Biochemist: The target is a GntR family transcriptional regulator, or possibly one domain of it. Where does our minibinder sit?

Target: MTTVEPLGAVRERVLSSLRQEIIAGRLLPGDRLVERELAERFGVSRVPVREAIRALVTEGFVLFETPRRTVVRRLTPTDVAELFELREALEVYATGLAAQRATRADLAELEELLDQAAEATDADDAEAITDINTRFHDRVLAMAGNSLLISVMEPVDGRLRWLTRQNEEWPQLLAEHRELYAAIASGNRERARAHALAHVQANYRSTVRHLFGSNTDSGAEAEAGTGTGITEEA

Starting binder: DDDDDDDDDDNEKVIKAIDAQFARAENALEKVKKNGDEELARELEDLLMSLFMFILQAFQQGKISLRQFAKFLIRLVAIMERLDSQ

Here is the predicted structure of the unmutated complex.
């Protein structure tokens, strides 16, 4: 076989594949990325694999746990909180602008995406739901018509998609997106901003609950009520 | 005396530079709001793009945390929103 494919194209293919595997959960938090094994798997040399891994580190999907150990990054409560703060800043602004600038054609496209999301939700097809959700938010961002906002979104987009994949309450997500659509369709910037804010905040609480469990389990209190306090001190 | 705080000092200098650029952007925004000057508004948009790129570079170099990055982007967006309301 010849080396017909340019190294830049090979790098992009490896990068795109690995990113998708992480977002889809086929590579799990804590999984190790080993250059030699990935090169063999993709049928490529180590150089484009190393470059793809470095890009994944920059994108925040992986980290060097030690100089010799690269792993898929685990989302912590702090990571989730910080990503949702960023999502709030971007989405509230973008949605407000979209409400002011939406055309009938824009609204028809959003409605079609919601119909597709309903079908994917009925099928419990998480990969399809994630793709459609990304396209919905990309469309809202495009409707906002602000080039700086698009530039700001680009380096964080993959992390926001990864975050969405962590929350598997798909029917609730669909209902929230329908409410957001209605707010955008109203043409009222303040209503759209309020619904975007409420959507992000509700999604944050749901995601934290899903990933980290309920803190309403005051285990110390419950155990103390049965005689272990304290857990007291725990 | 040679101080081992060089990394912290460099990070503080980067944060101060970002804050100074935000102060310049806020001042420019106030002038745009009072005068309705389209050329100044366009210059402010260019400043905001440059500031975003500086913030992004600082984050990628590890000079600011993800939390600081998000806070700076929130400030950036607030200025963009106020500019758009003109």
């Amino acid at each position: 076989m010849t080396t017909v494919e340019p190294l830049g194209a090979v790098r992009e293919r490896v990068l795109s594949s690995l990113r998708q595997e992480i977002i889809a959960g086929r590579l799990l938090p804590g999984d190790r990325l080993v250059e030699r094994e990935l090169a063999e798997r993709f049928g490529v040399s180590r150089v484009p694999v190393r470059e793809a891994i470095r890009a994944l580190v920059t994108e925040g999907f992986v980290l060097f746990e030690t100089p010799r150990r690269t792993v898929v990054r685990r989302l912590t409560p702090t990571d989730v909180a910080e990503l949702f703060e960023l999502r709030e800043a971007l989405e509230v602004y973008a949605t407000g602008l979209a409400a002011q600038r939406a055309t009938r054609a824009d609204l028809a496209e959003l409605e079609e995406l919601l119909d597709q999301a309903a079908e994917a939700t009925d099928a419990d097809d998480a990969e399809a739901i994630t793709d459609i959700n990304t396209r919905f938010h990309d469309r809202v961002l495009a409707m906002a018509g602000n080039s700086l906002l698009i530039s700001v979104m680009e380096p964080v987009d993959g992390r926001l998609r990864w975050l969405t994949r962590q929350n598997e309450e798909w029917p609730q997500l669909l209902a929230e997106h329908r409410e957001l659509y209605a707010a955008i369709a109203s043409g009222n910037r303040e209503r759209a901003r309020a619904h975007a804010l409420a959507h992000v905040q509700a999604n944050y609480r749901s995601t934290v609950r899903h990933l980290f469990g309920s803190n309403t389990d005051s285990g110390a209190e419950a155990e103390a009520g049965t005689g272990t306090g304290i857990t007291e001190e725990a | 005396d040679d101080d081992d705080d060089d990394d912290d000092d460099d990070n503080e200098k980067v944060i101060k530079a970002i804050d100074a650029q935000f102060a310049r952007a806020e001042n420019a925004l106030e002038k745009v709001k009072k005068n309705g000057d389209e050329e100044l508004a366009r210059e402010l948009e260019d400043l905001l793009m440059s500031l975003f790129m500086f913030i992004l570079q600082a984050f990628q170099q590890g000079k600011i945390s993800l939390r600081q990055f998000a806070k700076f982007l929130i400030r950036l967006v607030a200025i963009m929103e106020r500019l758009d309301s003109q």

Structural biologist: Its second and third helices lie on a mostly helical surface, including target L86, Y93, L148, V152 and P155, with charged residues such as E82 and R193 nearby. Every structure here is a model, and every binding effect is predicted from those models rather than measured.

Biochemist: Does the binder swap D84M tend to improve or spoil binding?

Structural biologist: It is predicted to spoil it. D84, in helix 3, hydrogen bonds to target Y93, whereas methionine only grazes Y93 and N146. Losing that polar partner probably matters, so we keep the starting design.

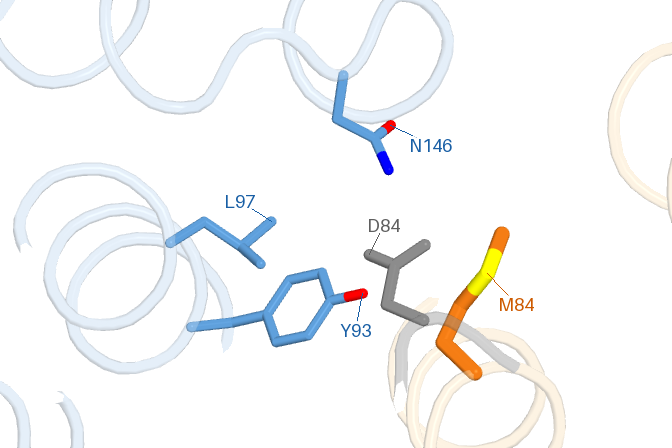
D84M beside target Y93, L97 and N146, with the old side chain gray, the new one orange and target residues blue. Only one of the repeated predictions is pictured each time, with dashes for its possible hydrogen bonds; the text goes by what most predictions agree on, which may be fewer bonds.

Biochemist: I can only afford swaps that improve binding. Does M49R qualify?

Structural biologist: It qualifies; predicted binding rises sharply. In helix 2, arginine keeps methionine's packing against target L148 and adds a hydrogen bond to S147. Elsewhere, binder L66 gains contact with target R73, and binder R67 pairs with target D79. A long side chain with a charged tip may suit this spot. This becomes the best design so far, on which we build.

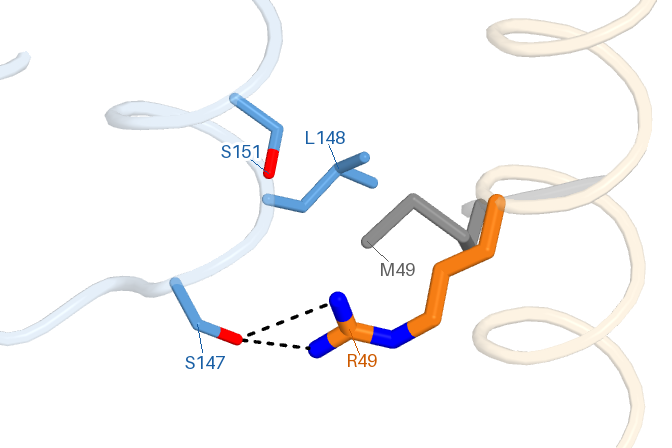
M49R with target S147, L148 and S151.

Biochemist: What affinity change is expected for R49K/F69V/M80Q?

Structural biologist: A large predicted decrease, and the binder sits differently. K49 has no stable contact, and V69 only brushes target V152 where F69 rested on P155. Q80 meets target R193, abandoning methionine's place against Y93, L148 and L149. Lost hydrophobic packing is plausible, but I can't single out a swap.

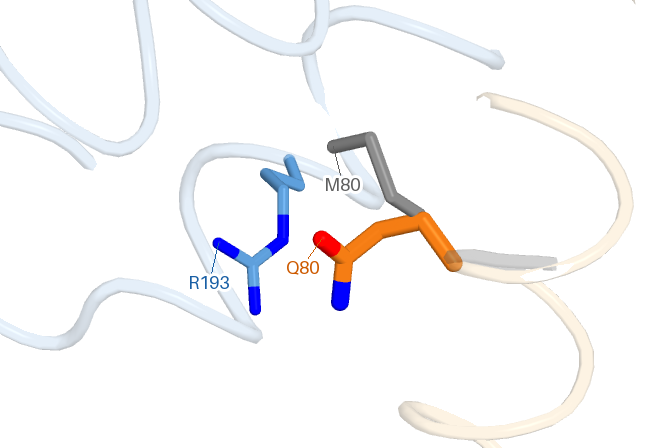
M80Q near target R193, with the old binder laid onto the new pose.

Biochemist: Does L66D/I74W/D84V help or hurt?

Structural biologist: It is predicted to hurt badly. Beforehand, L66 touches target R73 and L83, I74 lies against E85 and L86, and D84 bonds to Y93. The variant has no reliable placement, so new contacts can't explain the loss.

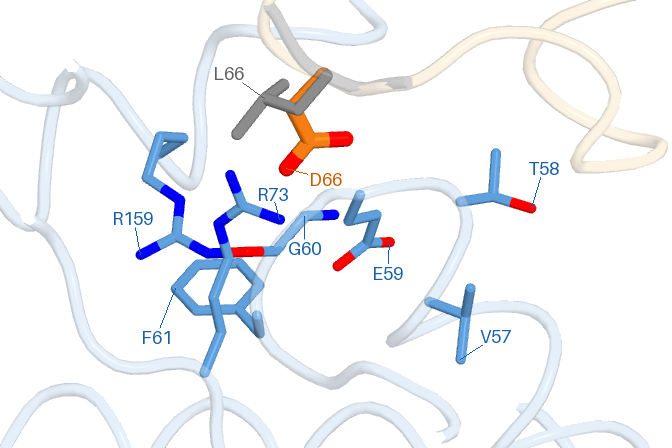
L66D laid onto the earlier pose, near target T58, E59, F61, R73 and R159.

Biochemist: Is Q60S worth paying for?

Structural biologist: No; predicted binding goes down. Both side chains only skim target T58 from helix 2, which explains little. Elsewhere, the L66 contact with target R73 disappears, as do the salt bridges from R67 to target D79 and E81 to target R189, so the effect may be indirect.

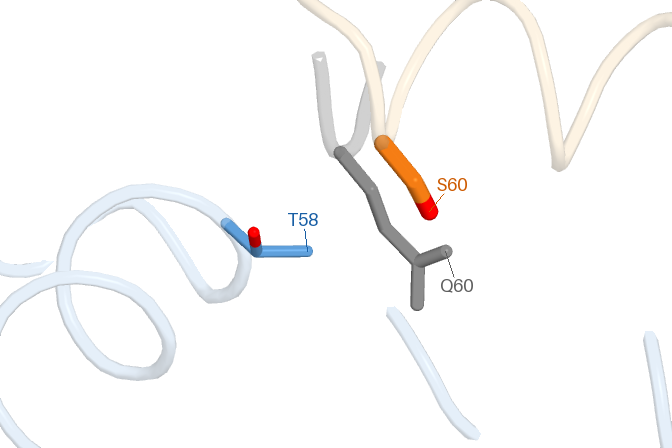
Q60S beside target T58.

Biochemist: What should I expect from F59M/A70Y?

Structural biologist: An increase in predicted affinity. M59 settles against target V57, which phenylalanine hardly reached. In helix 3, alanine touched target L86, while tyrosine covers E82, L83 and L86 and hydrogen bonds to R159. Fuller packing probably outweighs losing R67's bridge to target D79, though neither swap is isolated. Both enter the best design so far.

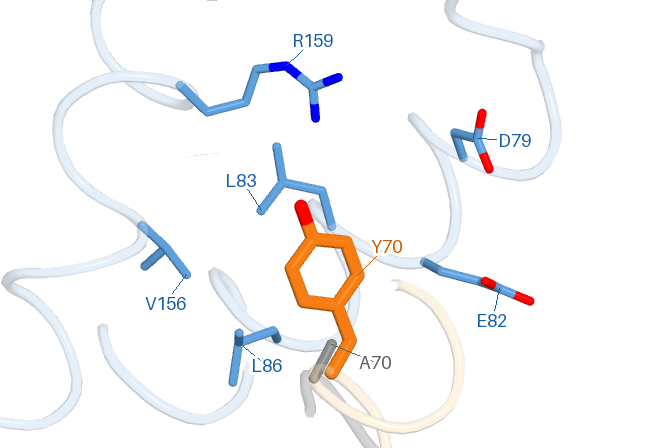
A70Y among target E82, L83, L86 and R159.

Biochemist: Does F52W improve binding or spoil it?

Structural biologist: It is predicted to spoil it severely. F52, in helix 2, nestles among target L148, S151, V152 and P155. With tryptophan, the binder cannot be placed with confidence. I infer that the larger ring doesn't fit.

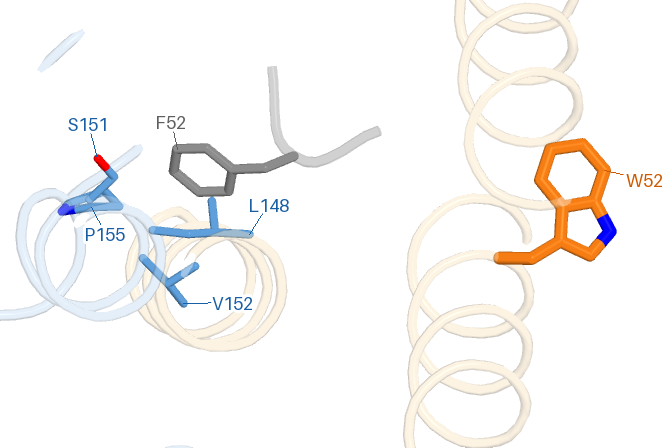
F52W laid onto the earlier pose, with target L148, S151, V152 and P155.

Biochemist: Does F69A/D84I earn a place in my budget?

Structural biologist: It doesn't; predicted binding falls steeply. Alanine gives up F69's contact with target P155. I84 lies against target Y93 and L97 but cannot form the salt bridge D84 makes here with R101. Binder E81 also loses target R189. Either swap could contribute.

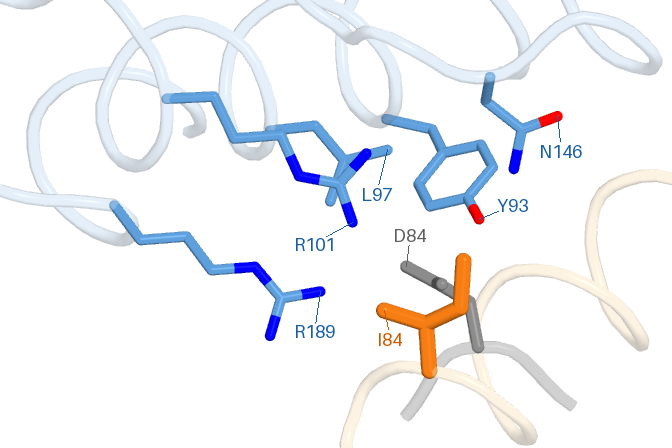
D84I near target Y93, L97, R101 and R189.

Biochemist: How is affinity expected to change with L56I/R67Y/E81K?

Structural biologist: The prediction is a decrease. I56 keeps target P155 but loses T58, and Y67 touches E82 without arginine's salt bridge. K81 still meets target Y93, but puts positive charge where glutamate paired with R189 and R193. A new bridge from binder K71 to target E85 apparently can't compensate.

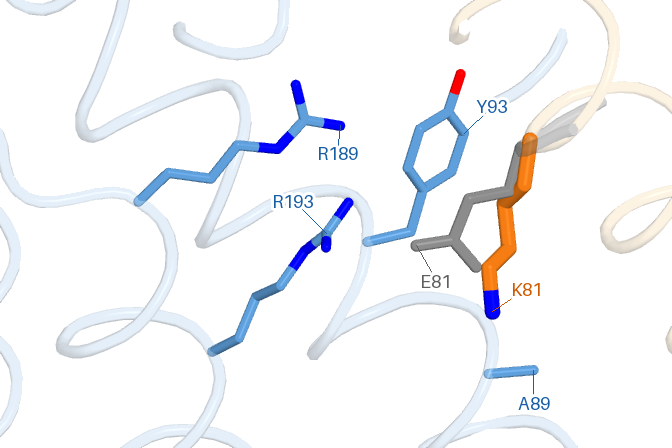
E81K with target Y93, R189 and R193.

Biochemist: Is N35E helpful or harmful?

Structural biologist: It seems to be neither in the prediction. Position 35 is in helix 1, where neither residue makes lasting contact with the target. We keep asparagine.

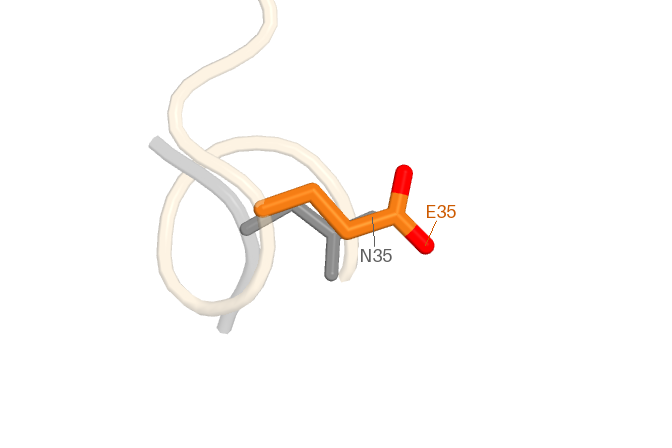
N35E, with no target residue close enough to be drawn.

Biochemist: Would M59Y/Q60R/E81D justify the expense?

Structural biologist: It would; predicted binding goes up. Y59 trades methionine's packing on target V57 for a hydrogen bond to the T58 backbone. R60 loses glutamine's glancing contacts, while the shorter D81 retains target Y93 and the bridges to R189 and R193. Binder L73 slips off target L86. The new hydrogen bond may help, but the swaps share the credit and all join the best design so far.

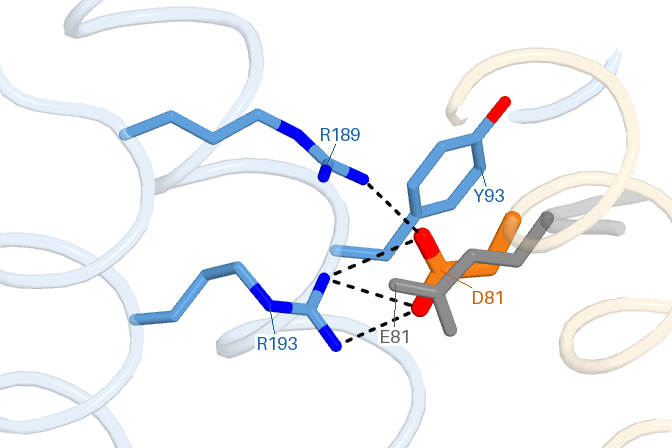
E81D with target Y93, R189 and R193.

Biochemist: What is the forecast for F69L/D81F?

Structural biologist: Lower predicted affinity. Leucine fails to hold F69's contact with target P155. F81 lies against target Y93 and R193, but an uncharged ring cannot replace aspartate's salt bridges. Binder V77 also loses target Y93. Any of these losses may count.

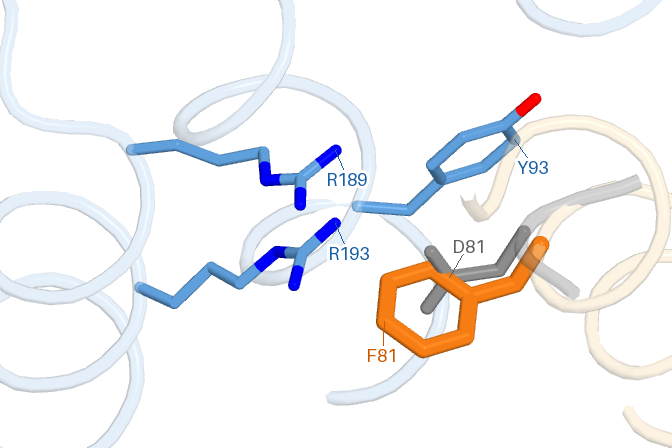
D81F with target Y93, R189 and R193.

Biochemist: Does R49K alone improve or spoil things?

Structural biologist: Neither appreciably, as modelled, so arginine stays. Lysine keeps the packing on target L148 without the hydrogen bond to S147. That suggests the bond is dispensable, and that a long, positive side chain is the useful feature. It also points suspicion at F69V and M80Q in the earlier trial, though that background differed.

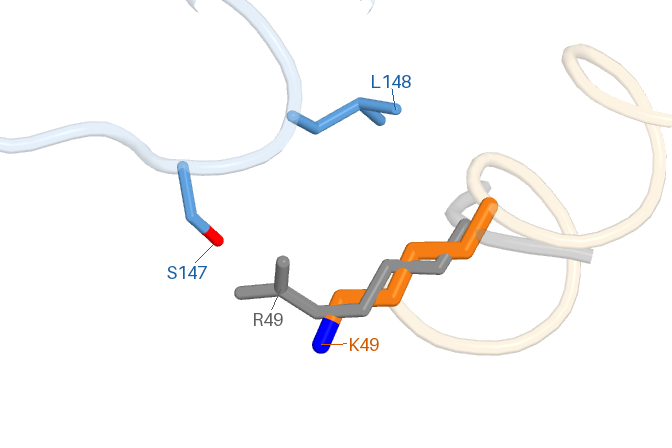
R49K beside target S147 and L148.

Biochemist: Does F69A on its own qualify for funding?

Structural biologist: No; predicted binding drops. Phenylalanine reaches from helix 3 to target P155, and alanine has no persistent contact. Aromatic rings stack well on proline, which may be why alanine, valine and leucine all lose that contact.

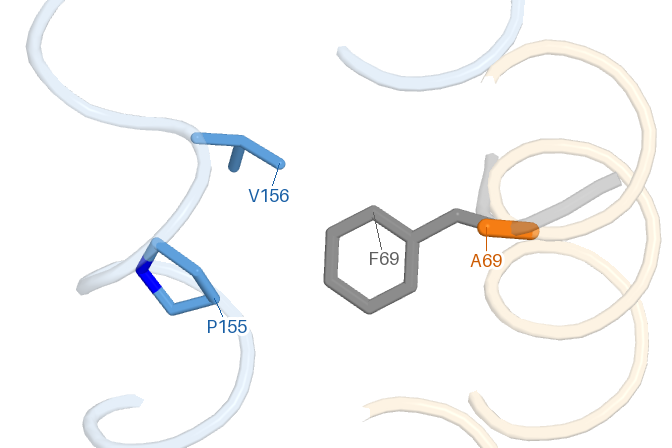
F69A near target P155 and V156.

Biochemist: What change do you expect for R49L/F52K?

Structural biologist: A decrease in predicted affinity. L49 keeps target L148 but has no charge or bond to S147. K52 hydrogen bonds to target S151 and touches V152, yet loses phenylalanine's contacts with L148 and P155. Binder D84 gains a backbone hydrogen bond to target R189. The polar gains seem insufficient, though the swaps can't be separated.

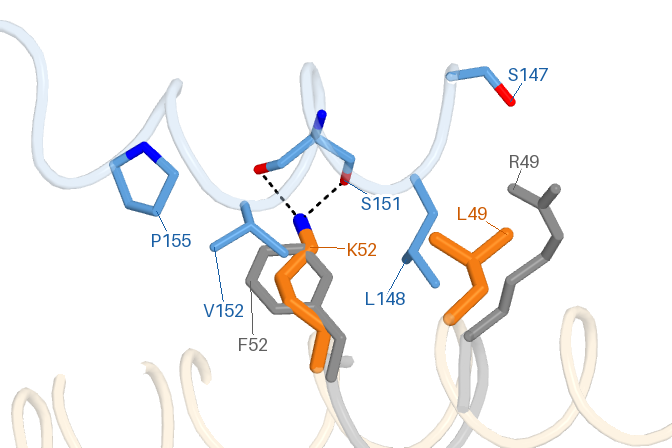
R49L/F52K with target S147, L148, S151, V152 and P155.

Biochemist: Does Y70M/M80I tend to strengthen or weaken binding?

Structural biologist: It is predicted to weaken it greatly. M70 touches target L83 and L86, as tyrosine does in the best design so far. I80 keeps target Y93 and L148 but misses L149, and binder V77 loses Y93. Branched isoleucine may fit less well than flexible methionine, but these modest changes don't fully explain the drop.

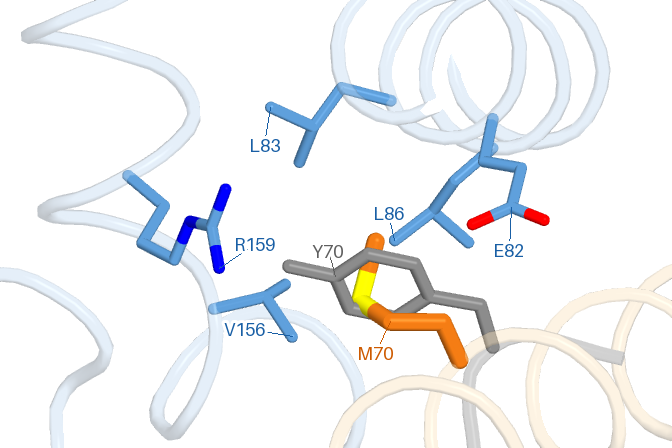
Y70M near target E82, L83, L86 and R159.

Biochemist: Which design is best overall?

Structural biologist: The one carrying M49R/F59Y/Q60R/A70Y/E81D relative to the start. It is predicted to bind far better, with a confidently modelled interface.

Final binder: DDDDDDDDDDNEKVIKAIDAQFARAENALEKVKKNGDEELARELEDLLRSLFMFILQAYRQGKISLRQFYKFLIRLVAIMDRLDSQ

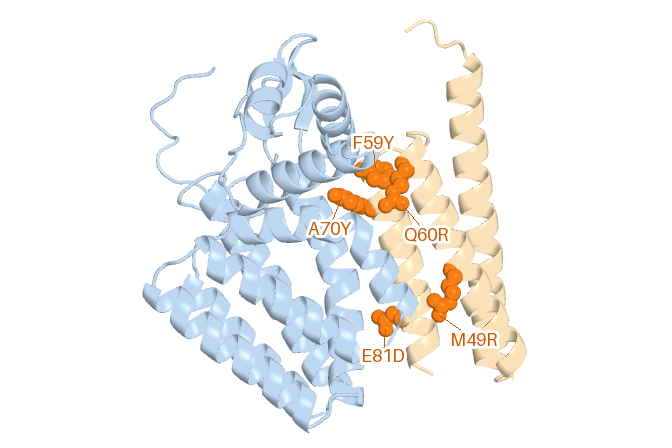
The final complex, with the target pale blue, the binder pale orange and side chains that differ from the start as orange spheres.

Biochemist: So what does this target want from a binder?

Structural biologist: The predictions favor a hydrophobic center with matched polar edges. Single swaps support phenylalanine at binder 52 and 69, both against target P155, arginine or lysine at 49 beside target L148, and aspartate at 84 beside target Y93.

Combined swaps give less certain support to Y70 over target L83 and L86, M80 against target Y93, L148 and L149, Y59 at the target T58 backbone, and an acid at 81 facing target R189 and R193. Binder L56, L73, I74 and V77 add packing, while R67 pairs with target E82.

The predictions argue against tryptophan at 52, a smaller side chain at 69, serine at 60, hydrophobic replacements at 84 and, more tentatively, removing the negative charge at 81.